Client: My target is a HIT family protein from Sphingomonas: MMMKRIGLIASMTLLAGCATIPAPRVTPAAQAQALIPGSYEQNNIFAKIIRGEASAARVYEDDAVVAFMDIQPVERGHVLVISKTSKARNLLEIDLADLDKIMAVARRVGQAQMKALGANGFSIEQNNAYGQTVFHLHVHVIPRYRGQPWGEKGGPRQTVEQLTPDAERIKAELPAN

My starting design is this 75-residue minibinder: MSDEERILFALRYELGVLAADDPDDSPIDEAVESLEEIIKSGITYAEFYNPKLNVIIRYRKEGNLYYFDVEKLKR

How does it sit?

Consultant: Mainly along its first helix. Binder Y13 lies against target F46, D70, I71 and Q72 and hydrogen-bonds to D70. Binder V17 and L18 cover target I45, and binder E14 pairs with target K48. Farther along, binder D25 and nearby backbone groups hold target R157. All structures and outcomes here are computed, with no measurements behind them. Each round is compared with the parent, the best design so far.

Client: I'm planning to introduce D21->V/P23->N. What happens to binding?

Consultant: Predicted binding decreases. Binder P23 rests on target T159, whereas asparagine only grazes it, and position 21 makes little contact either way. The pose shifts too. Losing proline's packing and rigidity may matter, but the edits can't be separated.

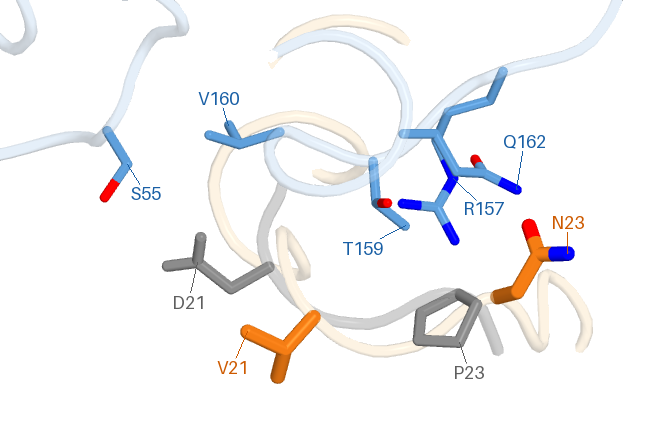
D21->V/P23->N near target R157, T159 and V160, with old side chains gray, new ones orange and target residues blue. These views use one predicted model apiece and draw its polar contacts as dashes; the text counts only contacts that most of the models share.

Client: Would D3->E help or hurt?

Consultant: It's predicted to help, and becomes the parent. Neither acid touches the target steadily, so the effect is presumably indirect. The pose shifts: binder R6 leaves target Y130 for T133 and F135, and binder Y13 loses contact with target F46 but gains a hydrogen bond to the I71 backbone.

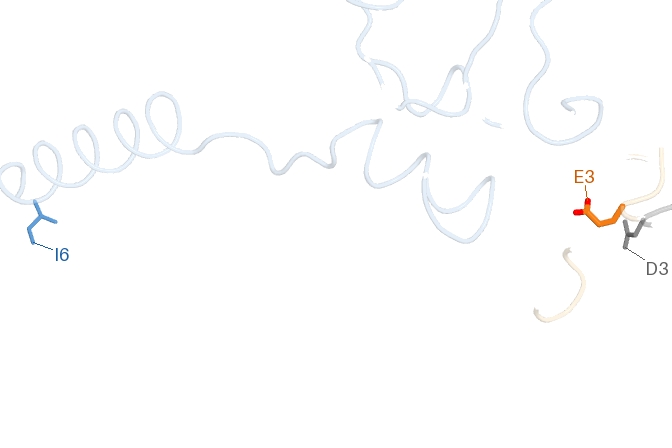
D3->E, shown with target I6.

Client: What's the binding outcome of L65->V?

Consultant: No meaningful shift is predicted. Both side chains, on the binder's third strand, lie against target P37, so the smaller hydrophobe seems sufficient. L65 stays.

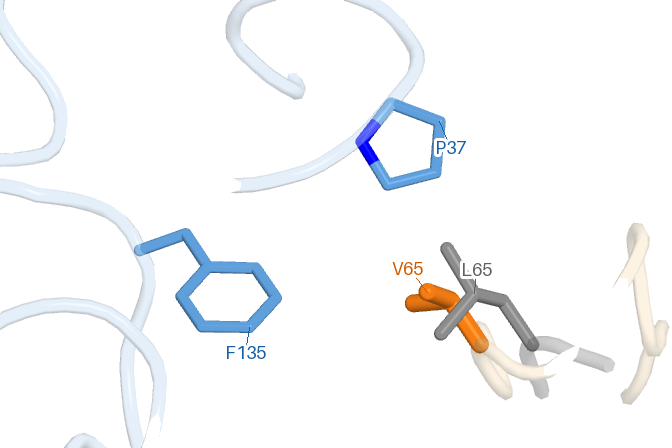
L65->V with target P37 and F135.

Client: Does R6->F improve complementarity?

Consultant: No, modelled binding is about unchanged. The ring keeps arginine's contacts with target Q132 and T133 and swaps F135 for G131. Elsewhere, gains and losses may cancel: binder Y13 regains target F46, for example, while binder E14 loses its salt bridge. R6 stays.

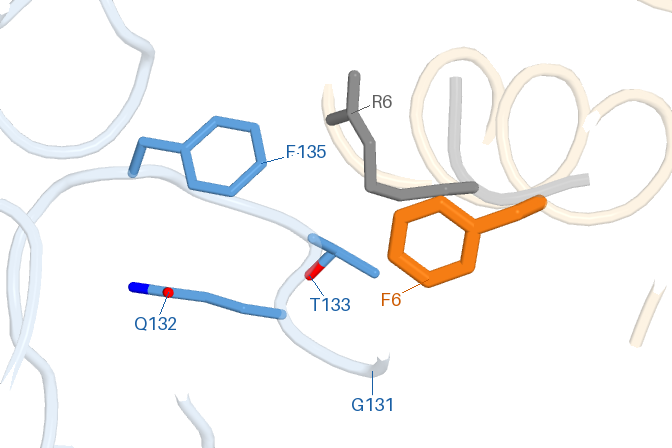
R6->F with target G131, Q132, T133 and F135.

Client: Say whether Y13->N/E14->I raises binding.

Consultant: It doesn't; predicted binding falls sharply and the binder takes a different pose. Asparagine loses tyrosine's packing and its bond to target D70, making only a backbone hydrogen bond to Q72. Isoleucine still meets target I45 but can't pair with K48. Either loss could contribute.

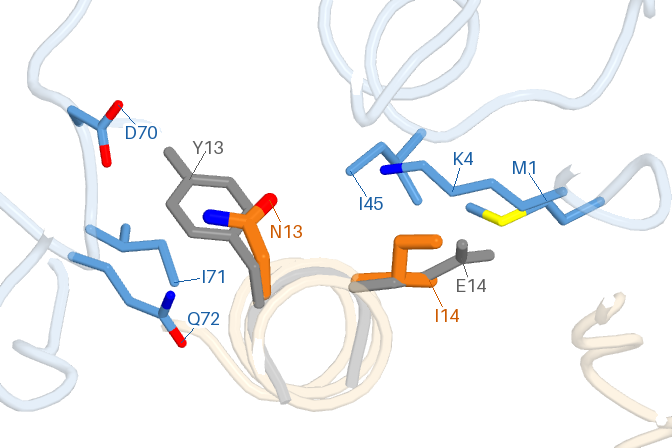
Y13->N/E14->I with target I45, D70, I71 and Q72, the old binder overlaid on the new pose.

Client: Does G16->V make the binder stickier?

Consultant: No, far less sticky in the model. Binder G16, in the first helix, hydrogen-bonds through its backbone to target R157. Valine instead presses against R157 and I71, and binder Y13 loses its hydrogen bonds to target D70 and I71. I infer that the branched side chain crowds the helix out of position.

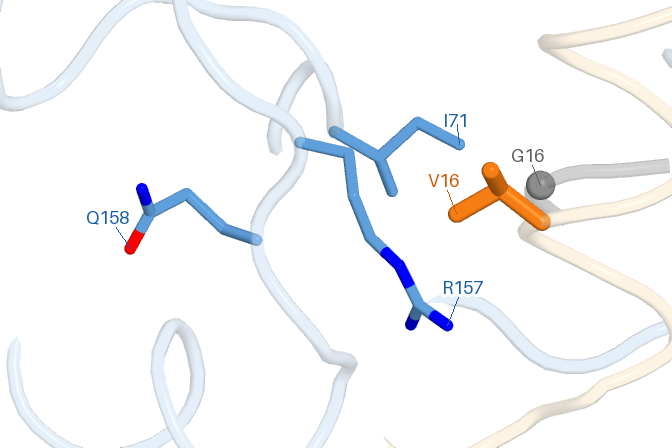
G16->V with target I71, R157 and Q158.

Client: Suppose I introduce D22->T. What happens?

Consultant: Predicted binding stays put, so the parent stands. This binder loop residue bonds to target R157 through its backbone, which threonine does equally well.

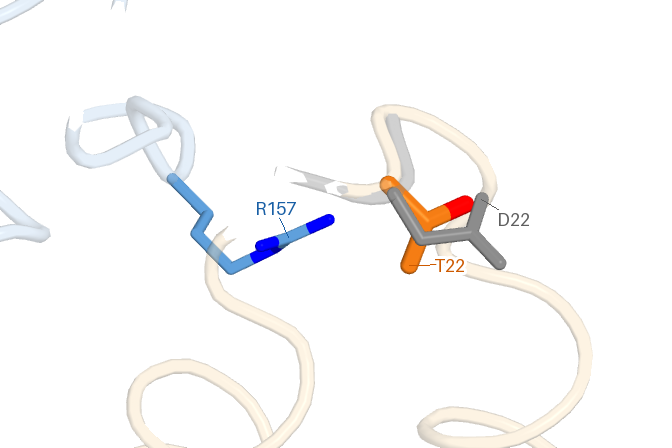
D22->T with target R157, the old binder overlaid on the new pose.

Client: Would G16->L help or hurt?

Consultant: Hurt, by the prediction, though less than valine. Leucine keeps the backbone bond to target R157 and packs against it and Q72, yet binder Y13 again loses its bond to the I71 backbone. Binder F9 and A10 also come off target T133. Bulk here seems to cost more than its contacts repay.

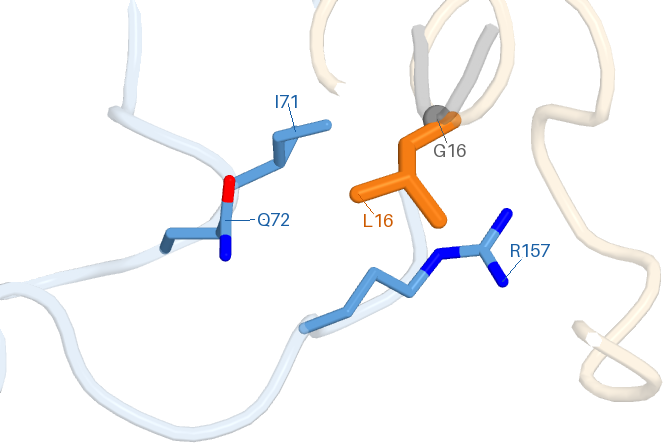
G16->L with target I71, Q72 and R157.

Client: What's the outcome of M1->V?

Consultant: No real change is expected. Binder M1 touches target T133 and makes a backbone hydrogen bond to Y130, while valine only brushes Y130 and G131. Those terminal contacts appear dispensable, but the parent keeps M1.

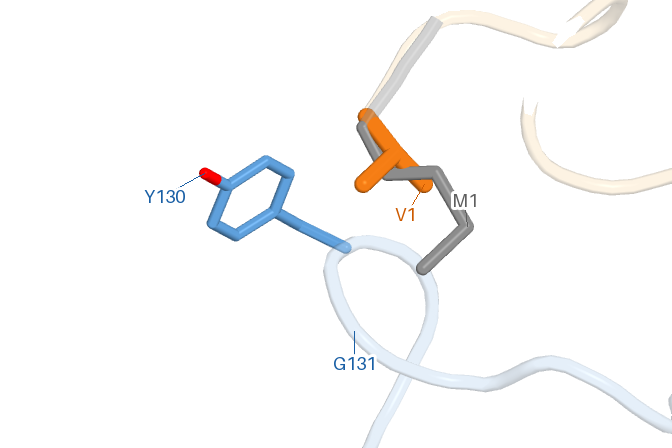
M1->V with target Y130 and G131, the old binder overlaid on the new pose.

Client: Does F9->A improve the fit?

Consultant: Yes, predicted binding improves, and this is the new parent. The ring at binder position 9 leans on target T133, which alanine hardly reaches, so local contacts don't explain the gain. Perhaps less bulk lets the binder settle: its M1 now meets target G131 and its Y67 meets E41, although other contacts lapse.

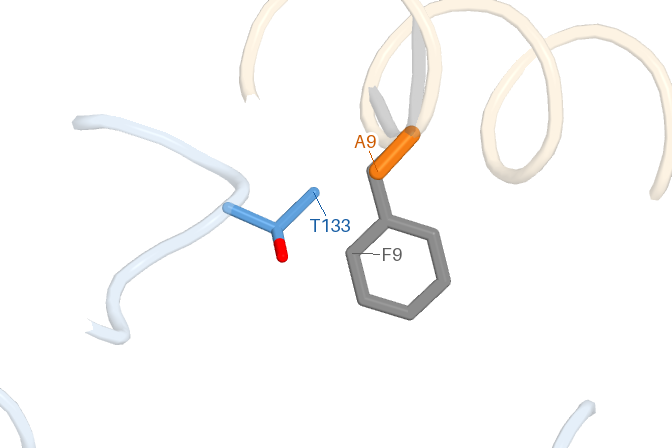
F9->A with target T133, the old binder overlaid on the new pose.

Client: Tell me whether Y13->Q raises binding.

Consultant: It doesn't; predicted binding drops steeply, with no reliable pose. Tyrosine packs among target F46, D70, I71 and Q72 while hydrogen-bonding to D70 and the I71 backbone. Glutamine can hydrogen-bond but has no broad aromatic face. Since this edit comes alone, it marks Y13 as a likely anchor.

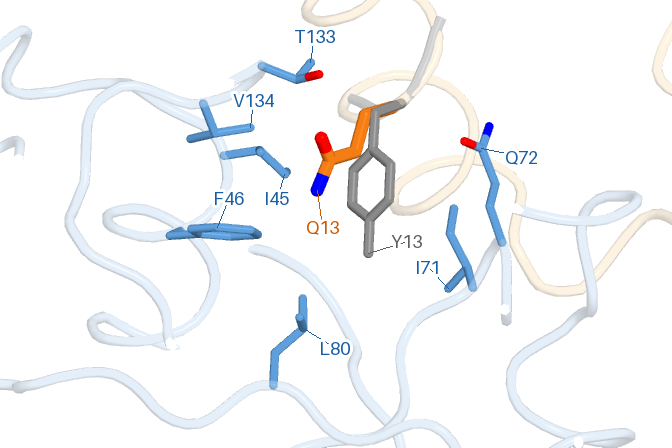
Y13->Q with target F46, I71 and Q72, the variant overlaid on the parent's pose.

Client: Does D22->E/T44->E make it stickier?

Consultant: No, about equally sticky as modelled, so neither edit is kept. Binder position 22 again holds target R157 through its backbone, and loop position 44 has no steady target contact before or after.

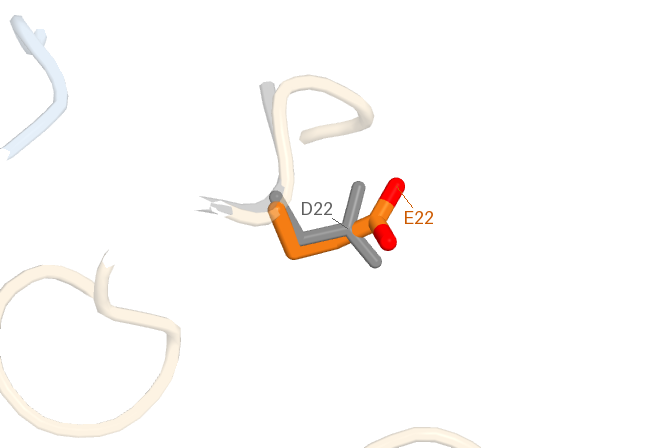
D22->E, with no target residue near enough to draw.

Client: I'm planning E14->I by itself. What happens to binding?

Consultant: It's predicted to decrease. Isoleucine preserves the packing on target I45 but gives up the salt bridge to K48, and the pose shifts. A polar partner for that lysine probably helps, although R6->F loses the same bridge without a net penalty.

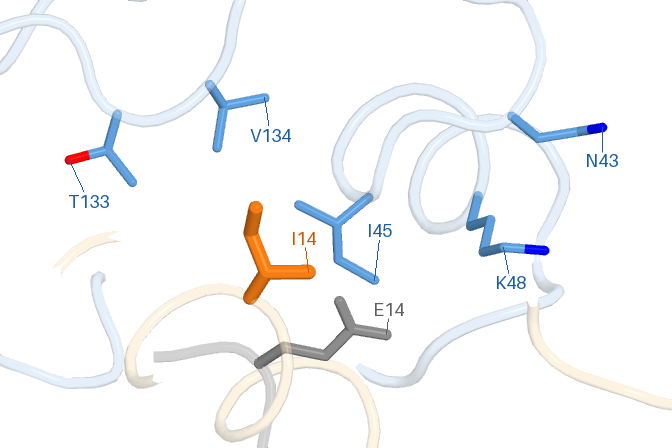
E14->I with target N43, I45 and K48.

Client: Would E14->H/S26->G help or hurt?

Consultant: Help, according to the prediction, and both edits enter the parent. Histidine replaces the salt bridge with a hydrogen bond to target K48 and packs against N44, I45 and K48. Binder L18 also returns to target I45. Binder position 26 has no steady contact either way, so histidine is the likelier cause, though it isn't tested alone.

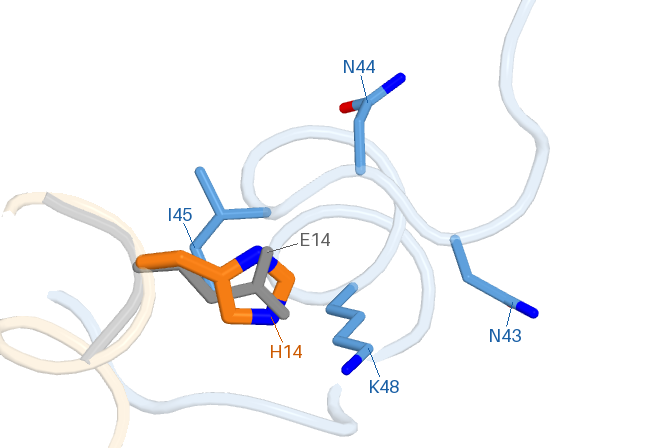
E14->H with target N43, N44, I45 and K48.

Client: What's the outcome of H14->I/D21->E?

Consultant: A large predicted reduction, with no trustworthy pose. Isoleucine can't supply histidine's hydrogen bond to target K48. Binder D21 by now bonds to the backbone of target V160 and E161, close to E161's negative charge, and a longer acid might spoil that arrangement. The blame can't be divided.

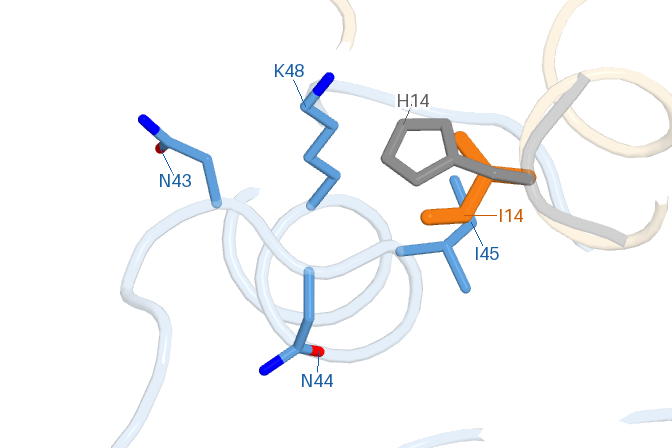
H14->I with target N44, I45 and K48, the variant overlaid on the parent's pose.

Client: Does D69->E improve complementarity?

Consultant: No, computed binding is essentially unchanged. Either acid on the binder's third strand only skims target N43, so the extra length seems to offer little. D69 stays.

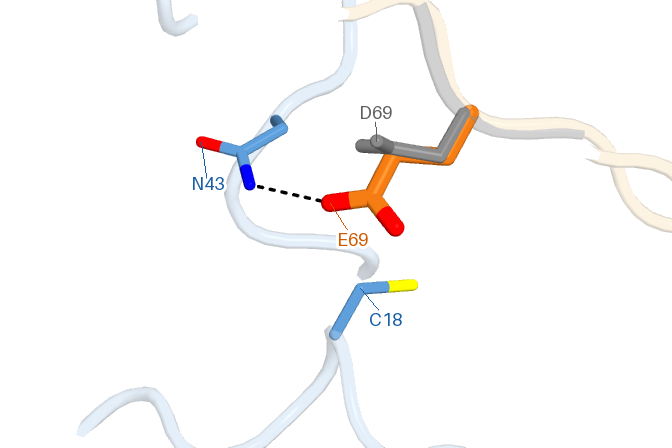
D69->E with target C18 and N43, the old binder overlaid on the new pose.

Client: Which design comes out best?

Consultant: The one carrying D3->E/F9->A/E14->H/S26->G. It is predicted to bind far better than the start, with a confidently modelled interface. Its sequence is: MSEEERILAALRYHLGVLAADDPDDGPIDEAVESLEEIIKSGITYAEFYNPKLNVIIRYRKEGNLYYFDVEKLKR

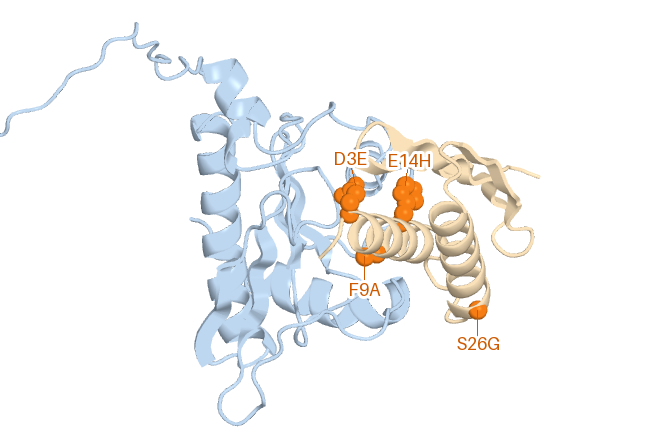
The final complex, with the target pale blue, the binder pale orange and side chains that differ from the start as orange spheres.

Client: So what does this target want from a binder?

Consultant: The predictions favor tyrosine at binder position 13, packing among target F46, I71 and Q72 and hydrogen-bonding to D70. At 14 they favor a side chain that both covers target I45 and offers K48 a polar partner, with histidine in the best design. They prefer glycine at 16, where the helix passes close to target I71 and R157, and alanine over phenylalanine at 9. Glutamate at 3 appears to help indirectly.

Binder V17 and L18 give hydrophobic cover to target I45, and binder D25 pairs with target R157, though none of these is varied. Binder positions 1, 6, 22, 44, 65 and 69 tolerate the substitutions tried. The predictions argue against an amide in place of Y13, isoleucine at 14 and bulk at 16. They also suggest care with the loop's D21 and P23, which change only in paired edits that fare worse.